# A nanobody against an HxlR family regulator

The surface we followed was mostly helical, with a short loop at one edge. It offered an exposed tryptophan, a pair of cysteines and a rim of charged side chains. It belonged to an HxlR family transcriptional regulator from Bacteroidota, and the binder covering it was a nanobody.

Target: MYERKLPVETECGLHLFMEVLNGKWKIKLIWCIHCGINRPGELRRKIPKASRRLLDTQLTQLVEHGILSKTSFDQKPLKVEYKLTRLGESLIPVIESTAKWGEANRSILEPLFSPV

Starting nanobody: QVQLQESGGGLVQAGGSLRLSCAASGGTLKRYIMGWFRQAPGKEREFVAASSWNGDRTYYADSVRGRFTISRDNAKNTVYLEMNSLKPEDTAVYYCAADVPFLDDISDPADWLFWGQGTQVTVSS

Co-folded model of the target and the binder:
């Protein structure tokens, strides 16, 4: 008797996408880095509502998932930069499409989230 | 990294018009909010106008509303500032700026990361 790993054939690509972007700030981080805003201090300044710890966690996860690469420069002060990988760059058109959907539906969506 | 180059500044009589251009390289403008700031001698850099990443929303300082128009041309990767009814108080160095479209305060120059070198506008009476 031998055990056999069954393939995870029921997992559609949507699940994979959700696992990669599972984090409140990951989309903004990816967009910032695409725009050349790629150091931790700069990123924290662009997303002030997020805690430093949460942003660092989400950046680490994006590196672990192969979306970002991290470069550390041994200098004073220590310099860290993030860049999109080729896989990470392939997400930009997808994220742009979600932004376009939000803009096209602003009149419906904005009142739902704005205090009145 | 996006790089910005302003052009179109010069000397103009009060009541006249001028069009500034800001050409971008190293990045595509449709990823950024684009803005214009100005700095008169001895004063702080102040907000003039901004265009959302897709151009559908524009913002103006009260001092220029109705006289200045910001626009963008994605095919040329360029943003413009059309300035009409110019006054001596509009005399300044004008700077083009770019950042992510979710800035906290578009009117605060400290929130903007990418800047051009500036172009001088002088309005004589």
């Amino acid at each position: 008797m031998y055990e056999r790993k069954l393939p995870v054939e029921t997992e559609c690509g949507l699940h994979l996408f959700m696992e990669v972007l599972n984090g409140k700030w990951k989309i903004k981080l990816i967009w910032c880095i695409h725009c050349g805003i790629n150091r931790p201090g700069e990123l924290r300044r662009k997303i002030p509502k997020a805690s430093r710890r949460l942003l660092d966690t989400q950046l680490t996860q994006l590196v672990e998932h192969g979306i970002l690469s991290k470069t550390s420069f041994d200098q004073k002060p220590l310099k860290v930069e993030y860049k999109l990988t080729r896989l990470g760059e392939s997400l930009i058109p997808v994220i742009e499409s979600t932004a376009k959907w939000g803009e096209a539906n602003r009149s419906i969506l904005e009142p739902l989230f704005s205090p009145v | 990294q996006v790089q910005l180059q302003e052009s179109g500044g010069g000397l103009v009589q009060a009541g006249g018009s001028l069009r500034l251009s800001c050409a971008a390289s190293g990045g595509t403008l449709k990823r950024y909010i684009m803005g214009w700031f100005r700095q008169a001698p001895g004063k702080e850099r102040e907000f003039v106008a901004a265009s959302s990443w897709n151009g559908d929303r524009t913002y103006y300082a009260d001092s220029v509303r109705g006289r200045f128009t910001i626009s963008r041309d994605n095919a040329k990767n360029t943003v413009y500032l059309e300035m009409n009814s110019l006054k001596p108080e509009d005399t300044a160095v004008y700077y083009c700026a770019a950042d992510v479209p979710f800035l906290d305060d578009i009117s605060d120059p400290a929130d903007w990361l990418f800047w051009g070198q500036g172009t001088q506008v002088t309005v004589s009476s």

We never made or assayed these proteins: every structure and binding outcome was computed. Numbering runs sequentially along each chain, without an antibody scheme. Every change was in the nanobody, and each variant was compared with the parent, the best design up to that point.

## F102I

We began in CDR3 with F102I, which ranked far lower than the starting design. The phenylalanine had rested against the target's K28, W31 and C32. With isoleucine, the complex could not be modelled reliably, so we had no new contacts to inspect.

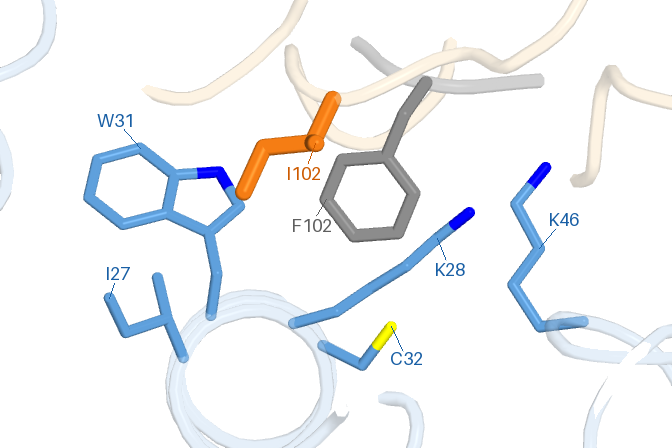
F102I near the target's K28, W31 and C32, with the old side chain gray, the new one orange and target residues blue. These views use one predicted model apiece and draw its polar contacts as dashes; the text counts only contacts that most of the models share.

## K30N and V100S

Together, K30N in CDR1 and V100S in CDR3 increased predicted affinity. The lysine had only grazed the target's E96, whereas asparagine hydrogen-bonded to it, and the binder's R31 gave up its salt bridge there. Valine had touched the target's C32, C35, I37 and K46; serine kept just C35. Meanwhile, the binder's W53 reached the target's W31. We could not divide the credit, and both changes went into the new parent.

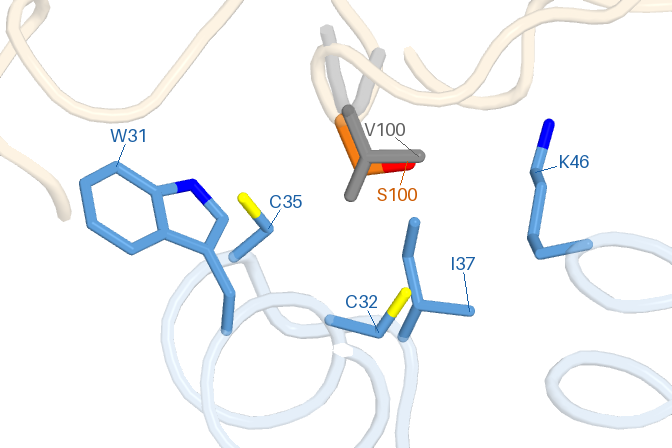
V100S beside the target's C32, C35, I37 and K46.

## R31F

With R31F in CDR1, the modelled interaction got much weaker. Arginine had lain along the target's W31, H34 and C35, with hydrogen bonds to W31 and H34. Phenylalanine gave no trustworthy pose; perhaps a rigid ring fitted poorly where a flexible chain had been.

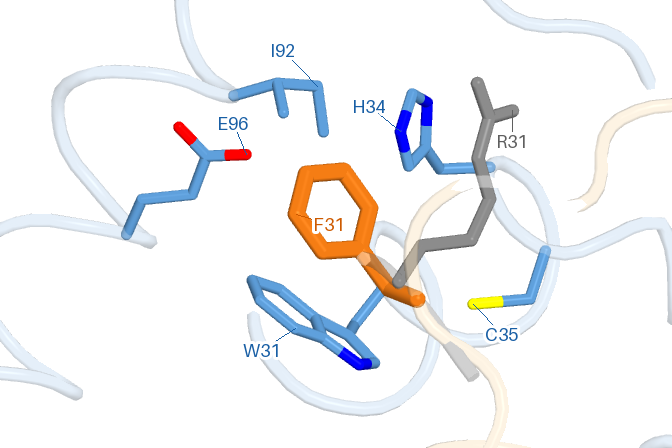
R31F near the target's W31, H34 and C35.

## L113K

The L113K variant was predicted to bind more tightly. This CDR3 leucine had leaned on the target's I37. Lysine formed a salt bridge with the target's E42 and a hydrogen bond to its G36 backbone, suggesting that a long, positive side chain suited this acidic edge. The binder's W53 also gained a hydrogen bond to the target's E103. We carried the lysine forward.

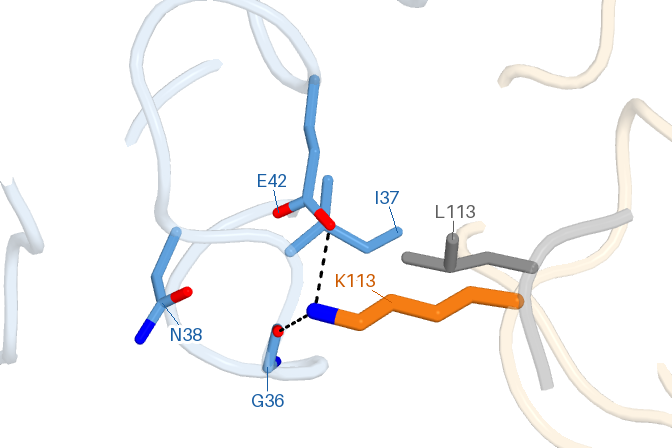
L113K with the target's G36, I37 and E42.

## F114S

Next door, F114S sharply decreased predicted affinity. The ring had covered the target's C35 and G36, while serine made no lasting contact. The binder's R31 and Y32 also lost backbone hydrogen bonds to the target, so the ring may have helped hold CDR1 in place.

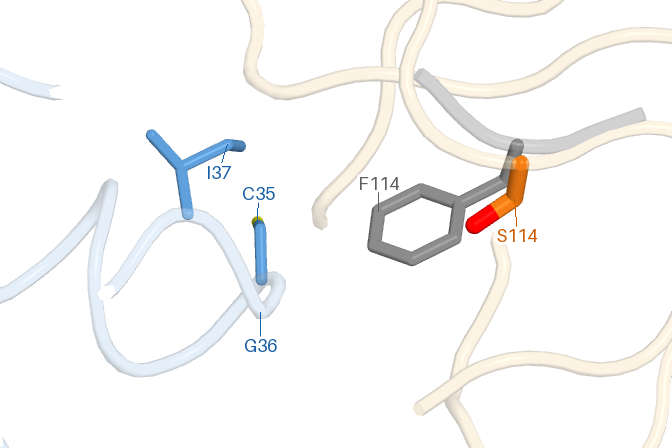
F114S near the target's C35, G36 and I37.

## N54E and F114L

Combining N54E in CDR2 with F114L was expected to hurt badly. Glutamate pressed against the target's E103, which asparagine had only brushed, bringing like charges together. Leucine lost the ring's hold on the target's C35 and G36, and the binder's N30 and W53 lost hydrogen bonds. Either change could have been responsible.

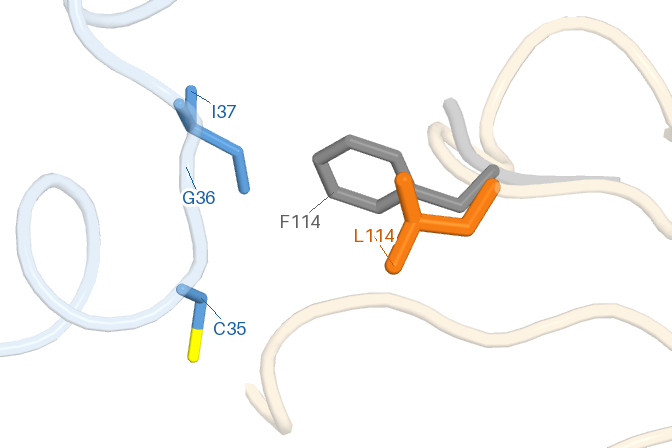
F114L beside the target's C35, G36 and I37.

## F102I on the current parent

In this background, F102I ranked far below the parent. This time we had a pose: isoleucine still touched the target's K28 and C32 but missed its W31, and the binder's R31 stopped packing on that tryptophan too. A branched aliphatic chain apparently could not replace the broad aromatic face.

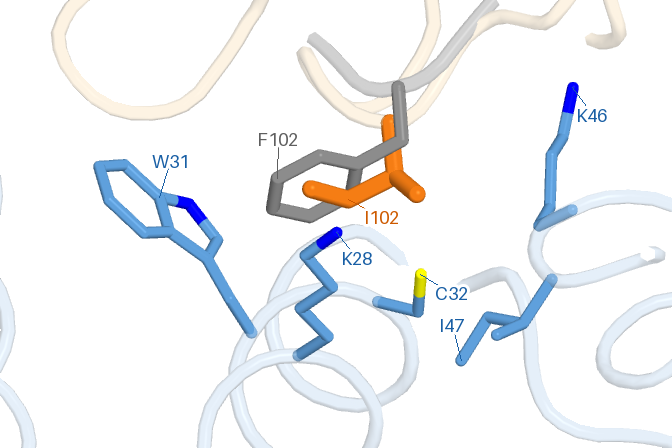
F102I with the target's K28, W31 and C32.

## R31N

R31N left predicted affinity about unchanged. Asparagine preserved arginine's contacts with the target's W31 and the H34 side chain, though not C35. It gained a hydrogen bond to the target's E96 while the binder's N30 lost one, which looked like an even trade. Positive charge seemed dispensable here, but the parent kept its arginine.

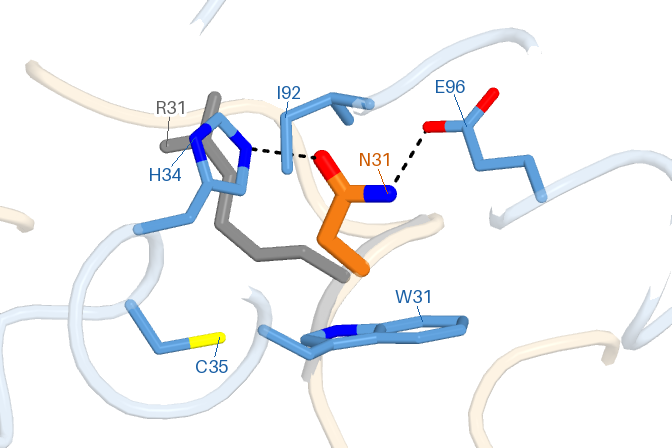
R31N near the target's W31, H34 and E96.

## S100L

The S100L variant was predicted to bind far more weakly. Serine had sat against the target's C32 and C35, and leucine yielded no dependable model of the complex. Crowding was a plausible cause, since the smaller valine had been accommodated at the start.

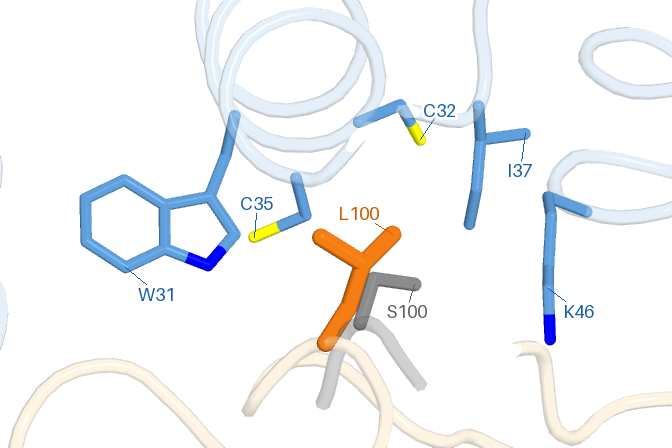
S100L beside the target's C32 and C35.

## R31M

With R31M, the modelled interaction got stronger. Methionine gave up arginine's hydrogen bonds to the target's H34 and its contact with C35. It kept the backbone hydrogen bond to the target's W31, still packed against W31 and H34, and reached the target's I92. A flexible, nonpolar chain probably suited that hydrophobic patch, and this variant became the parent.

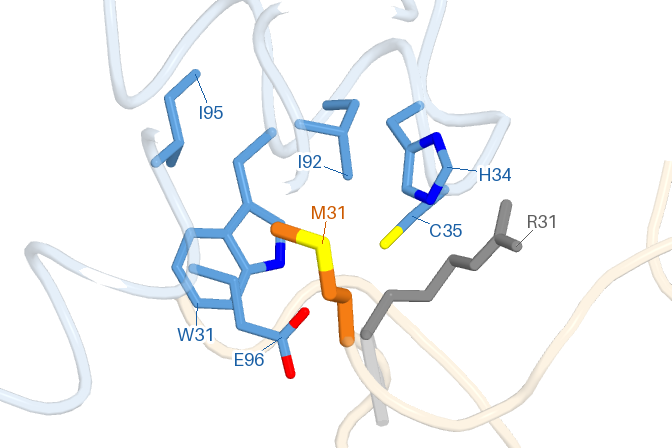
R31M among the target's W31, H34 and I92.

## F114R

F114R ranked lower. Phenylalanine had rested on the target's G36, but arginine found no stable partner. As with serine here, the binder's Y32 lost its hydrogen bond to the target's C35 backbone, again suggesting that the ring supported its neighbours.

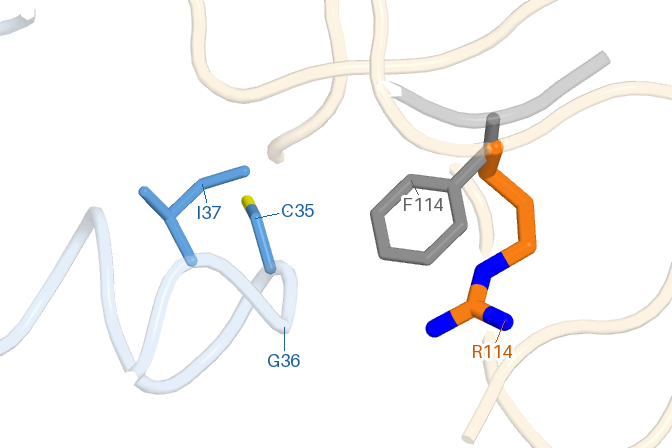
F114R near the target's C35, G36 and I37.

## F102P

Predicted affinity fell steeply with F102P. The packing against the target's K28, W31 and C32 disappeared. Backbone hydrogen bonds to the target's K46 now came from the binder's P102 and S100 instead of D111. The loop seemed to have rearranged without making up for the missing ring.

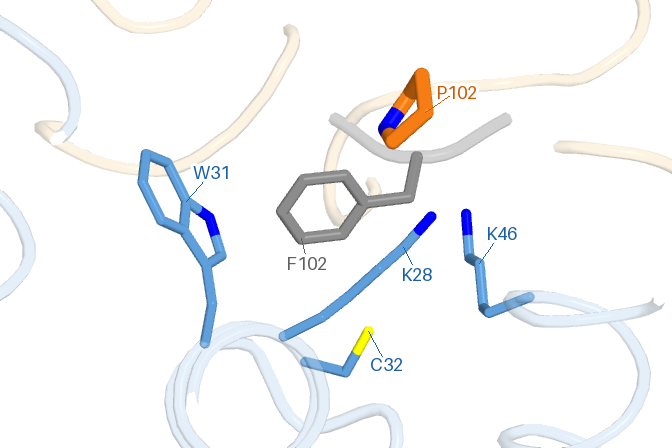
F102P with the target's K28, W31, C32 and K46.

## M31R and S100P

The variant carrying M31R and S100P was predicted to bind more weakly. Arginine regained a hydrogen bond to the target's H34 but lost methionine's contact with I92. Proline added the target's I37 to serine's contacts, while the binder's K113 lost its hydrogen bond to the target's G36. Since M31R undid an earlier gain, we could not assume that proline was to blame.

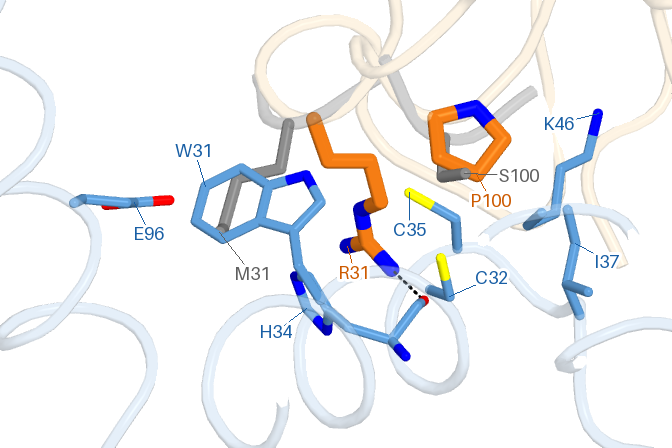
M31R and S100P near the target's W31, H34, C35 and I37.

## W53R

In CDR2, W53R made the modelled interaction much weaker. Tryptophan had spanned the target's W31, E96, A99 and K100. Arginine kept W31 and formed a salt bridge with E96 but left the other two, and the binder's N30 lost its hydrogen bond to that glutamate. A charge pair was apparently a poor substitute for broad packing.

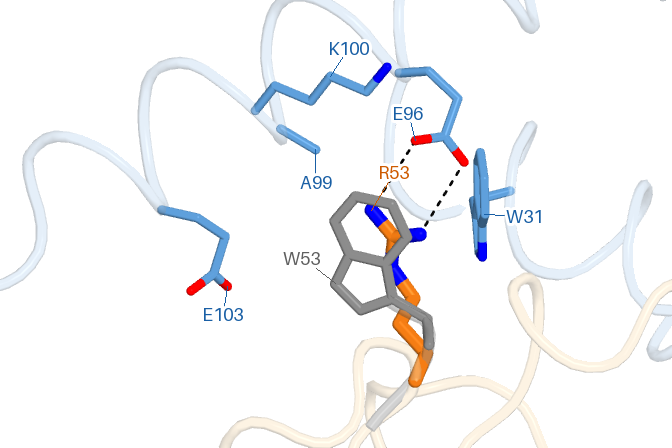
W53R with the target's W31, E96, A99 and K100.

## M31K and S100D

M31K with S100D ranked much lower. Lysine bonded to the target's H34 backbone but, unlike methionine, missed I92. Aspartate kept serine's contacts and gained a salt bridge with the target's K46. However, the binder's W53 slipped off the target's W31, and its F102 off the target's C32. Those losses may have outweighed the salt bridge, though neither change was isolated.

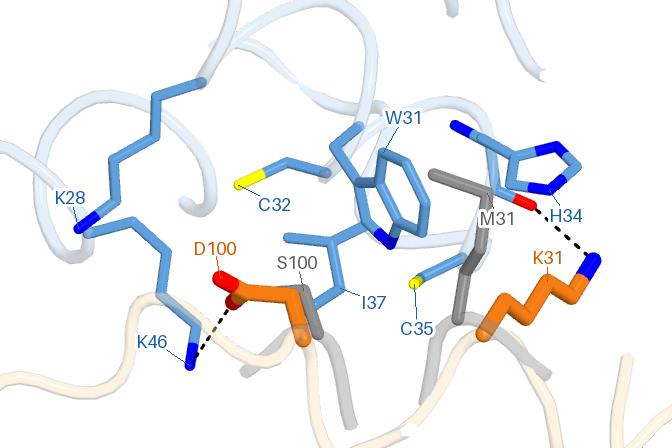
M31K and S100D near the target's W31, H34, C35 and K46.

## P101I

The CDR3 change P101I was expected to hurt substantially. Isoleucine touched the target's W31 just as proline had, and the packing lost elsewhere, at the target's E96 and I37, hardly explained so large a drop. Proline's constrained backbone may have been shaping the loop.

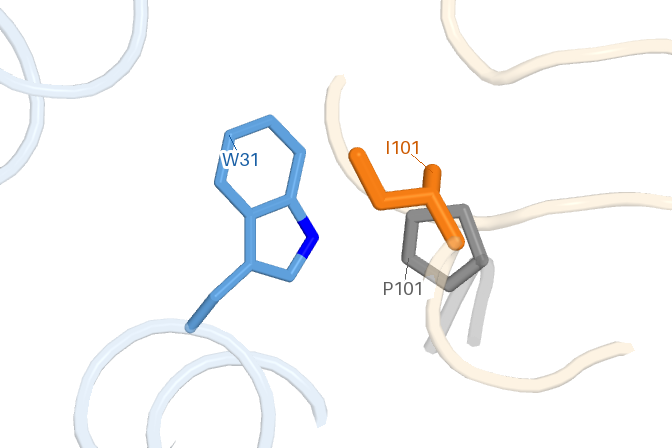
P101I against the target's W31.

## F102A

F102A greatly decreased predicted affinity. Where the ring had met the target's K28, W31 and C32, alanine only skimmed C32 and K46. A methyl group was presumably too small to fill the space.

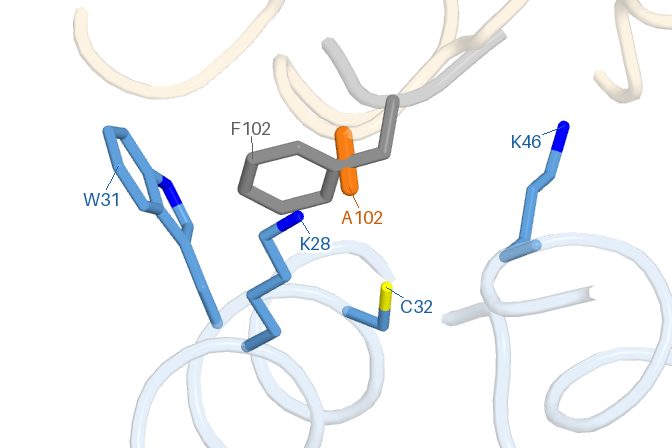
F102A near the target's K28, W31, C32 and K46.

## W53I and P101Y

Together, W53I and P101Y were predicted to weaken binding greatly. Isoleucine held none of tryptophan's contacts, and tyrosine scarcely reached the target's W31, where proline had packed. The binder's M31 also came away from that residue. We could not apportion the loss, although other single changes at both positions had been costly.

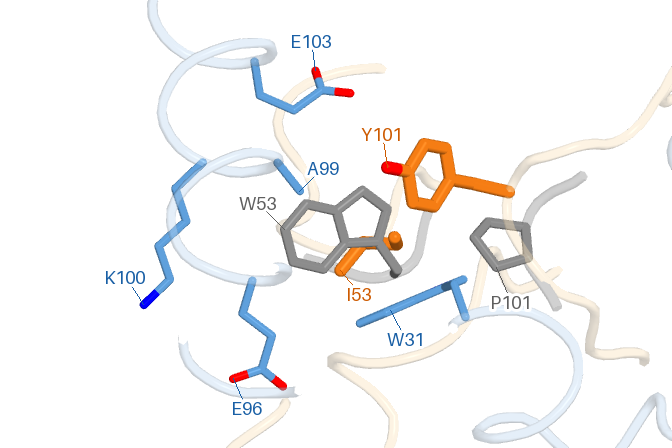
W53I and P101Y with the target's W31, E96, A99 and K100.

## The final design

The best design overall carried K30N, R31M, V100S and L113K. It ranked far higher than the start, and its interface was predicted with confidence.

Final nanobody: QVQLQESGGGLVQAGGSLRLSCAASGGTLNMYIMGWFRQAPGKEREFVAASSWNGDRTYYADSVRGRFTISRDNAKNTVYLEMNSLKPEDTAVYYCAADSPFLDDISDPADWKFWGQGTQVTVSS

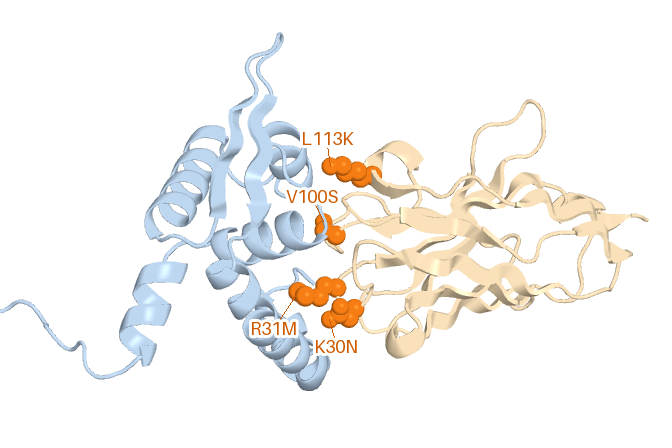
The whole final complex, with the target pale blue, the binder pale orange and the side chains that differ from the start as orange spheres.

## What this target wants from a binder

The predictions favored surrounding the target's W31 with nonpolar side chains: tryptophan at binder position 53, proline at 101, phenylalanine at 102 and methionine at 31, which also reached the target's I92. Asparagine roughly matched arginine at binder position 31, while a phenylalanine ring there was strongly disfavored.

Along the target's loop, they favored phenylalanine at binder position 114, over the target's G36, and lysine at 113, paired with the target's E42. Asparagine at binder position 30 and a small serine at 100 were favored as a pair. The salt bridge from the binder's D99 to the target's K46 was present at both start and finish, but was never varied.

The predictions argued against replacing the binder's W53, P101, F102 or F114, against a bulky leucine at its position 100, and against adding a salt bridge at the expense of aromatic packing.